Engineer: The target is the Phage-Barnase-EndoU-ColicinE5/D-RelE like nuclease 2 domain-containing protein from Candidatus Roizmanbacteria, possibly just one domain of it.

Target sequence: MSHQTFKSRSDVPIRLTSERLAHILENHQEMMSYVFELEVIIRDPDYIIEGKQQERISLREYKNYYLVVIYKEDQNTKDGFIITAFKTTNIQYYSRKNILWKKI

Starting nanobody, numbered sequentially along the chain: QVQLVETGGGLVQPGGSLRLSCTASGFTYSIDLMTWYRQAPGKQRELVAVITSGGGIINYTDSVRGRFTISRDNTKNMVYLQMNSLKPEDTAVYYCNVNLADSWGQGTQVTVSS

Analyst: Every structure and binding effect here is a computed estimate, not a measurement.

Engineer: The first variant swaps the binder's tyrosine 29 to histidine in CDR1 and asparagine 99 to glutamine in CDR3. Both original residues touch target Ser2, and Asn99 also meets target Ser18. How does predicted binding change?

Analyst: It stays about as is, so neither swap is kept. His29 grazes target Met1. Gln99 still touches Ser2, but two hydrogen bonds go: position 99's backbone bond to Ser2 and binder Asp32's bond to Ser18. Neither seems essential.

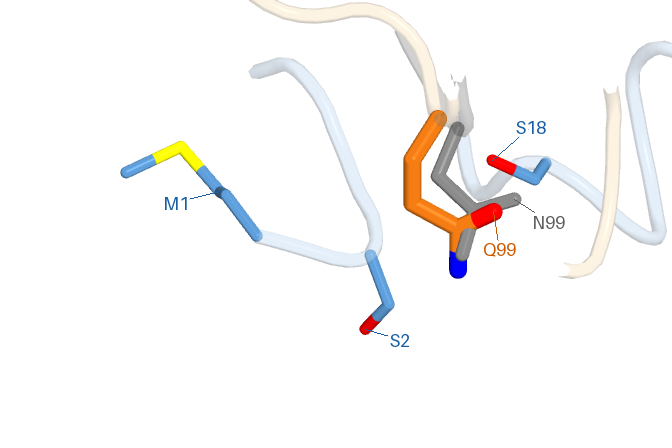
Asparagine 99 to glutamine near target Met1, Ser2 and Ser18, with the old side chain gray, the new one orange and target residues blue. Throughout, dashed lines are the polar contacts of just the one model drawn; the text goes by what most predictions agree on, which may be fewer bonds.

Engineer: Does asparagine 99 to histidine, at that same spot between target Ser2 and Ser18, push predicted affinity up or down?

Analyst: Neither direction, it seems. His99 reaches target Thr17 and Leu21 and hydrogen-bonds to Ser18. However, binder Asp32 loses its Ser18 bond and binder Leu100 leaves target Leu16, so gains and losses may cancel.

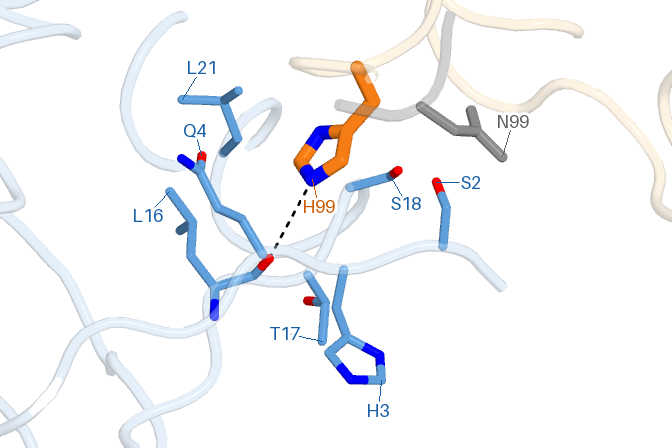
Asparagine 99 to histidine, with target Ser2, Thr17, Ser18 and Leu21.

Engineer: The binder's CDR3 Leu100 rests against target Gln4, Leu16, Ser18 and Leu21. Is leucine 100 to threonine better, worse or the same as the incumbent?

Analyst: About the same in the predictions. Thr100 keeps Ser18 and hydrogen-bonds to target Ser2, while binder Asn99 loses its bond there. The new polar contacts perhaps offset the lost hydrophobic ones.

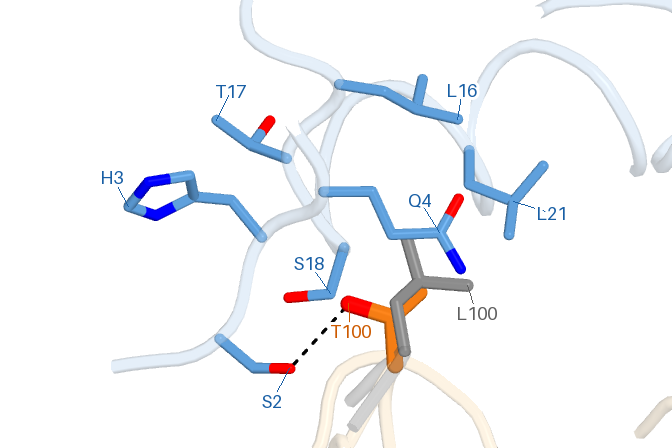
Leucine 100 to threonine, with target Ser2, Gln4, Leu16, Ser18 and Leu21.

Engineer: Binder Val50, in CDR2, sits against target Leu25 and Met32. With valine 50 to leucine, should we expect improvement?

Analyst: No, expect a decline. The complex cannot be modelled reliably, so there are no contacts to explain it. Leucine is just as suited to oily neighbours, which suggests a problem of fit in this setting.

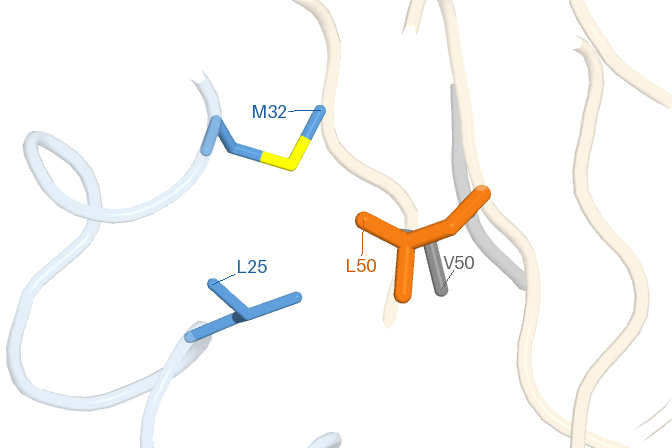
Valine 50 to leucine, with target Leu25 and Met32.

Engineer: Now pair valine 50 to leucine with leucine 100 to tyrosine, changing the contacts with target Leu25 and Met32 and those around target Leu16 and Leu21. How would you categorise that?

Analyst: Affinity-neutral, as predicted. Leu50 holds both of valine's partners. Tyr100 keeps Gln4, Leu16 and Leu21, reaches target Val35 and makes a backbone hydrogen bond to Gln4. Tyrosine seems to compensate for Leu50, but the starting design remains the incumbent.

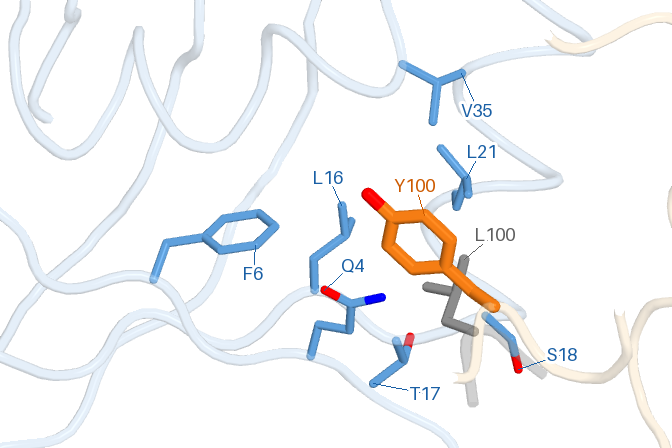
Leucine 100 to tyrosine, with target Gln4, Leu16, Leu21 and Val35.

Engineer: Binder Asn99 touches target Ser18 and bonds to Ser2 through its backbone. What does asparagine 99 to aspartate do?

Analyst: It boosts predicted binding, and this variant becomes the incumbent. The contacts don't show why: Asp99 touches only Ser18 in this model, and binder Asp32 loses its hydrogen bond. The negative charge may suit the nearby amino terminus of the target, or the partial positive charge where a helix begins at Ser18.

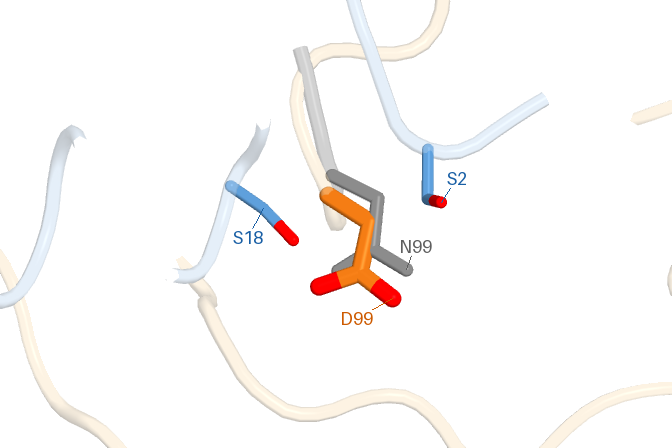
Asparagine 99 to aspartate, with target Ser2 and Ser18.

Engineer: The binder's CDR1 Leu33 lies against target Ser18 and Leu21. Does leucine 33 to serine move affinity up or down?

Analyst: Sharply down in the prediction, with no dependable docking arrangement. A small polar side chain probably leaves a gap where leucine covers the target helix.

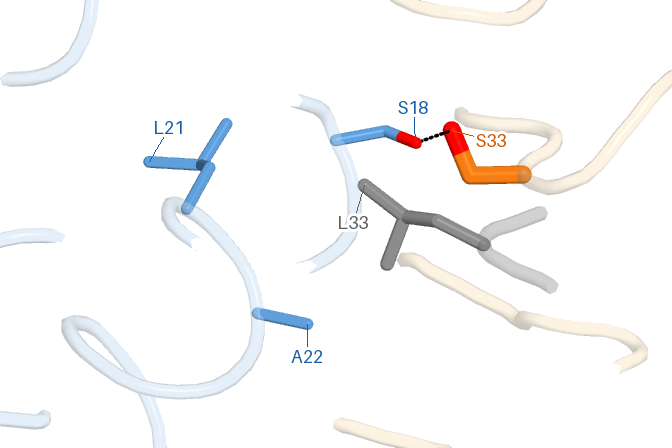
Leucine 33 to serine, with target Ser18, Leu21 and Ala22.

Engineer: Binder Ile57, in CDR2, contacts target Ala22 and Glu26. How does isoleucine 57 to leucine compare with the incumbent?

Analyst: It is predicted to be better, so Leu57 joins Asp99 in the incumbent. It keeps both contacts and adds target Leu25. The two side chains are the same size, but leucine branches farther from the backbone, which likely fits this helix face more closely.

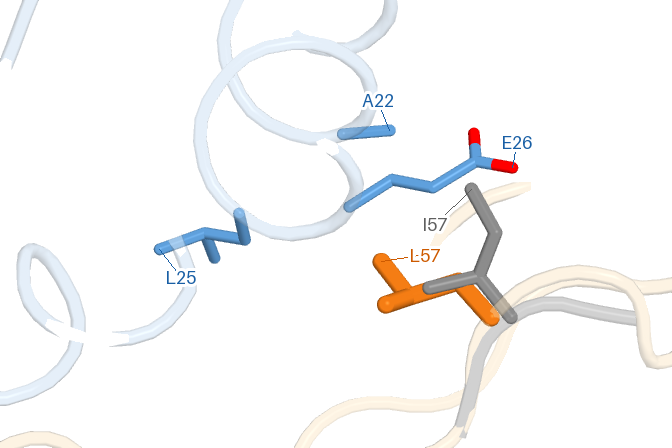
Isoleucine 57 to leucine, with target Ala22, Leu25 and Glu26.

Engineer: Back to binder Leu33, against target Ser18 and Leu21. Should we expect leucine 33 to phenylalanine to help?

Analyst: No, expect a large decline. Phe33 touches the same residues, but binder Val50 and Asn59 lose target Met32, and binder Leu47 loses target Val35. Despite new contacts elsewhere, the ring seems to nudge the binder off this hydrophobic patch.

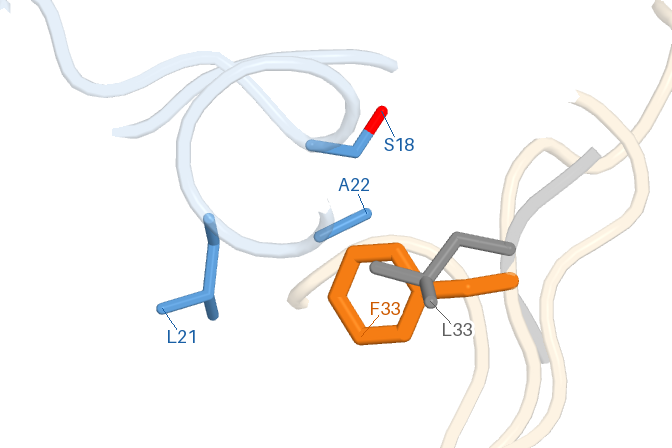
Leucine 33 to phenylalanine, with target Ser18, Leu21 and Ala22.

Engineer: The binder's CDR2 Asn59 hydrogen-bonds to the backbone of target Leu25 and touches target Gln29 and Met32. Categorise asparagine 59 to lysine.

Analyst: Affinity-neutral, by prediction, and not kept. Lys59 retains only Gln29, and binder Val50 and Leu57 lose some contact. A new backbone hydrogen bond from binder Tyr60 to Gln29 may make up the difference.

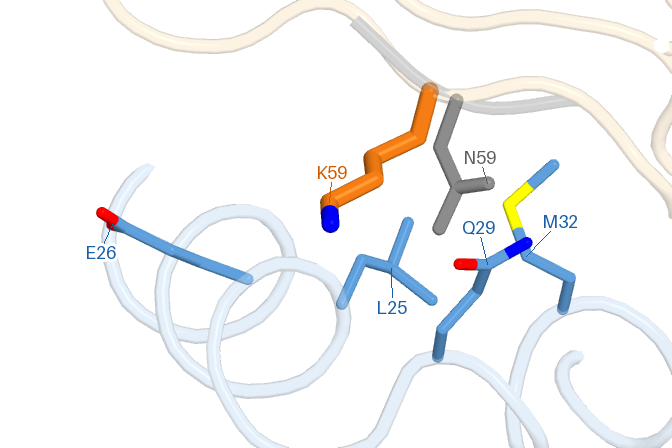
Asparagine 59 to lysine, with target Leu25, Gln29 and Met32.

Engineer: In the incumbent's model, binder Asp99 touches target Ser18 and has a backbone bond to Ser2. How does aspartate 99 to tyrosine change binding?

Analyst: It erodes predicted binding severely. Tyr99 spreads over target His3, Gln4 and Leu16 through Leu21's end of the helix, bonding to the Leu16 backbone. But binder Leu100 loses Leu16 and Leu21, and binder Leu33 loses Ser18. The ring apparently takes Leu100's place while giving up the charge, so touching more of the target is no guarantee of a gain.

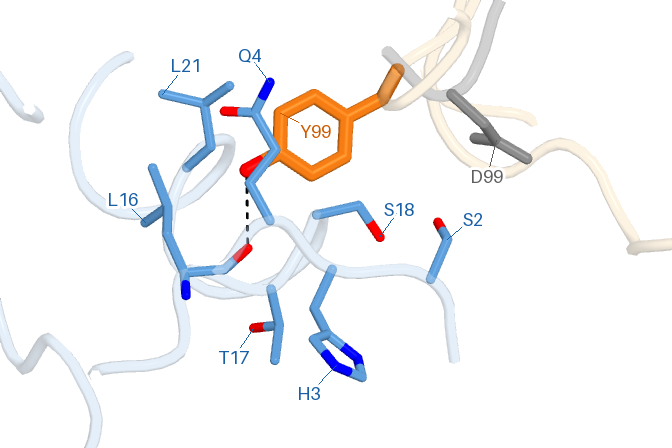
Aspartate 99 to tyrosine, with the old binder laid onto the new pose, near target His3, Gln4, Leu16, Ser18 and Leu21.

Engineer: Binder Leu57 covers target Ala22, Leu25 and Glu26. Which way does leucine 57 to tyrosine push affinity?

Analyst: Far down, as modelled. Tyr57 hydrogen-bonds to the backbone of Leu25 and Glu26, yet leaves Ala22, and binder Val50 loses both target Leu25 and Met32. The extra bulk probably costs more in hydrophobic packing than the bonds repay.

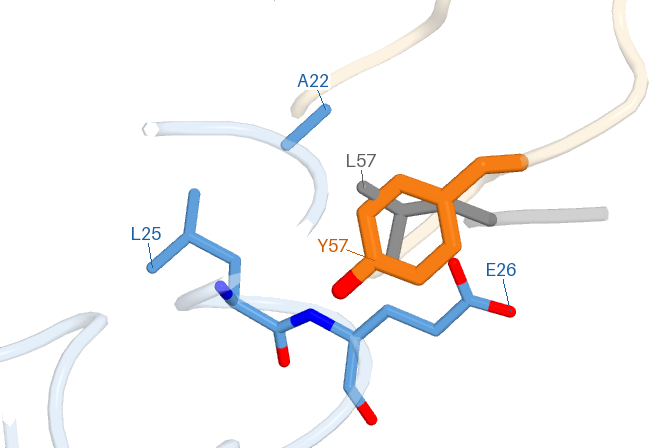
Leucine 57 to tyrosine, with target Ala22, Leu25 and Glu26.

Engineer: In the binder's CDR1, Tyr29 now just brushes target Ser2, and Asp32 has no consistent partner. Is tyrosine 29 to asparagine plus aspartate 32 to phenylalanine better, worse or the same?

Analyst: Better in the predictions, and both swaps enter the incumbent. Asn29 makes no lasting contact, while Phe32 lies across target Ser18, Glu19 and Ala22. Covering that helix surface and removing an acid near Glu19 could both help, though the paired swaps cannot be credited separately.

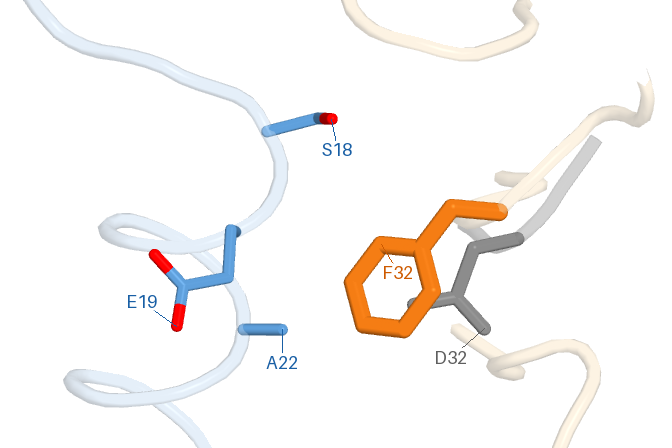
Aspartate 32 to phenylalanine, with target Ser18, Glu19 and Ala22.

Engineer: With binder Phe32 on target Ser18, Glu19 and Ala22, would we expect phenylalanine 32 to glutamate to improve things?

Analyst: No, expect a decline. Glu32 only skims Ser18. It loses the ring's coverage and may be repelled by Glu19, which supports a real contribution from Phe32.

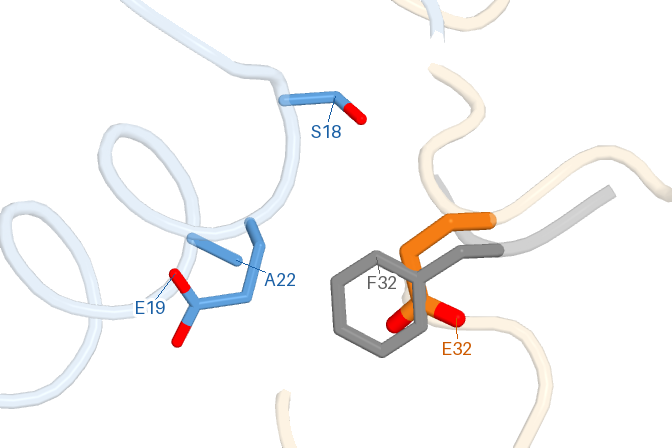
Phenylalanine 32 to glutamate, with target Ser18, Glu19 and Ala22.

Engineer: Binder Asp99 now hydrogen-bonds to target Ser18 as well as Ser2. Where would you class aspartate 99 to serine?

Analyst: As affinity-reducing, by prediction. Ser99 has only faint contact with target Met1, Ser2, His3 and Ser18, and both bonds are gone. Serine probably lacks the reach and charge that suit this spot.

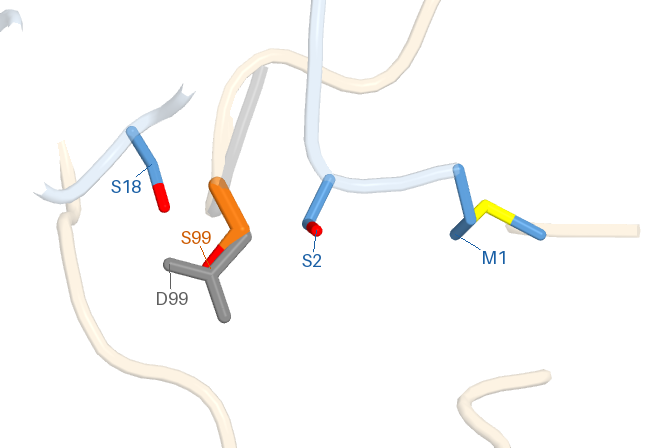
Aspartate 99 to serine, with target Met1, Ser2 and Ser18.

Engineer: The binder's CDR1 Phe27 has no regular contact with the target. What does phenylalanine 27 to arginine do?

Analyst: It leaves predicted binding about as is, and the incumbent stands. Arg27 finds no stable partner either, so the position seems to lie outside the interface.

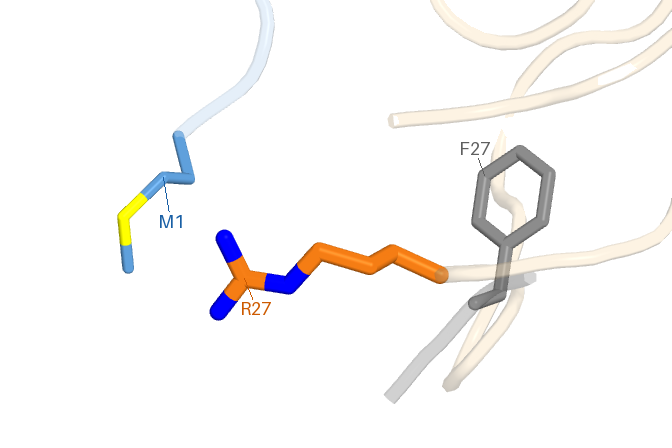
Phenylalanine 27 to arginine, with target Met1.

Engineer: Binder Asn59 still bonds to the target's Leu25 backbone and touches Met32. Does asparagine 59 to phenylalanine send affinity up or down?

Analyst: Down, in the prediction. Phe59 meets target Leu25 and Glu26 but cannot make the side-chain hydrogen bond, and binder Leu57 loses target Ala22 and Leu25. Since lysine is tolerated without that bond, crowding Leu57 may be the greater cost.

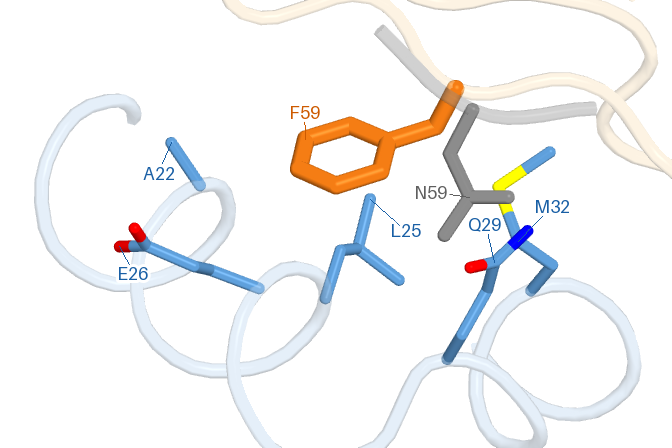
Asparagine 59 to phenylalanine, with target Ala22, Leu25, Glu26 and Met32.

Engineer: Binder Leu33 contacts target Ser18 in the incumbent. How does leucine 33 to tyrosine compare?

Analyst: It is predicted to be far worse, and no trustworthy binding pose emerges. Alongside serine and phenylalanine, this suggests a snug site that needs a side chain of about leucine's size.

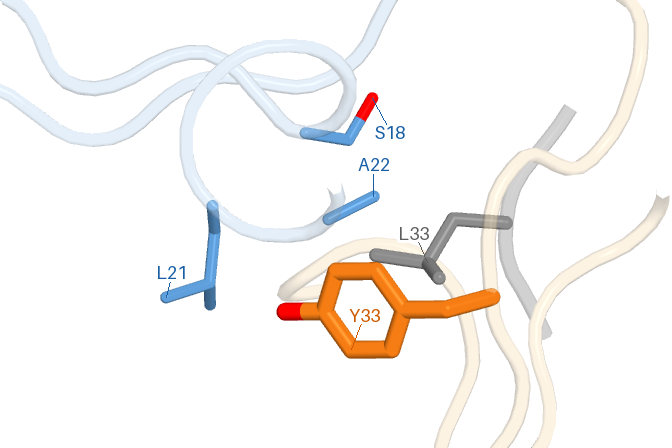
Leucine 33 to tyrosine, with target Ser18, Leu21 and Ala22.

Engineer: Binder Asp99 bonds to target Ser2 and Ser18, and binder Leu100 touches target Gln4, Leu16, Thr17, Ser18 and Leu21. Should we expect a gain from aspartate 99 to asparagine with leucine 100 to phenylalanine?

Analyst: No, expect a large decline. Asn99 keeps only the backbone bond to Ser2. Phe100 retains most of leucine's partners and gains a backbone bond to Gln4, but binder Asn59 loses its bond to target Leu25. Losing the charge fits the earlier results at 99, though either swap could contribute.

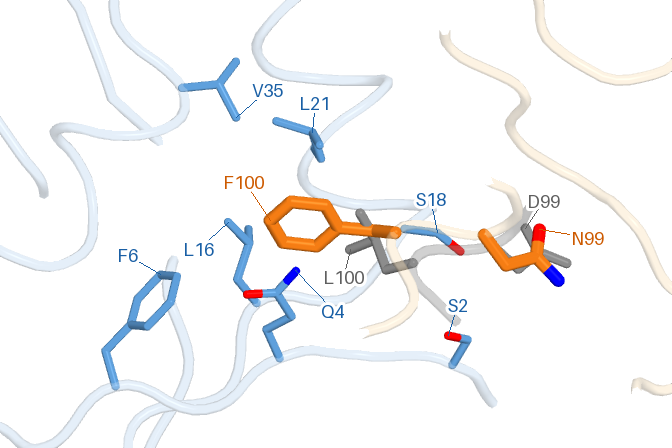
Leucine 100 to phenylalanine and aspartate 99 to asparagine, with target Ser2, Gln4, Leu16, Ser18 and Leu21.

Engineer: Which design comes out best overall?

Analyst: The one carrying tyrosine 29 to asparagine, aspartate 32 to phenylalanine, isoleucine 57 to leucine and asparagine 99 to aspartate. It is predicted to bind far better than the start, with a confidently modelled interface.

Final sequence: QVQLVETGGGLVQPGGSLRLSCTASGFTNSIFLMTWYRQAPGKQRELVAVITSGGGLINYTDSVRGRFTISRDNTKNMVYLQMNSLKPEDTAVYYCNVDLADSWGQGTQVTVSS

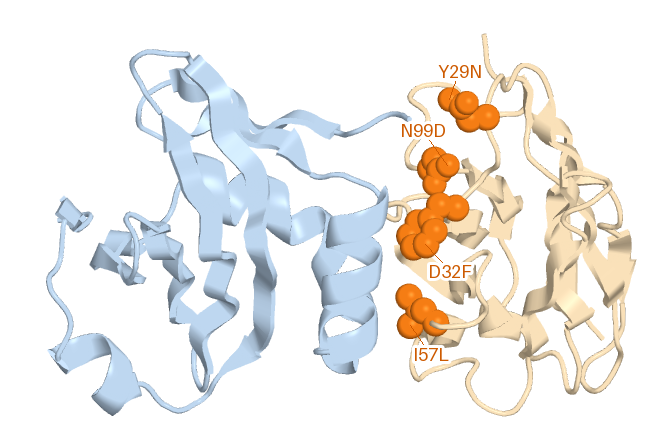
The whole final complex, with the target pale blue, the binder pale orange and the side chains that differ from the start as orange spheres.

Engineer: What does this target want from a binder?

Analyst: The predictions favor closely fitted hydrophobic cover along the target helix from Ser18 to Glu26. On the binder, that means phenylalanine rather than an acid at 32, leucine at 33 and 57, and valine at 50 against target Leu25 and Met32. Binder framework residues Leu47 and Tyr37, never varied here, extend the cover to target Val35 and Phe36.

In the binder's CDR3, the predictions favor aspartate at 99 beside target Ser2 and Ser18. Leucine at 100 covers target Leu16 and Leu21, though threonine is tolerated. Binder position 59 suits a polar side chain, asparagine or lysine, while 27 and 29 make little contact.

They argue against shrinking binder Leu33, removing the charge at 99, or placing aromatic rings at 33, 57, 59 or 99, where new contacts tend to come at the expense of a neighbour's fit.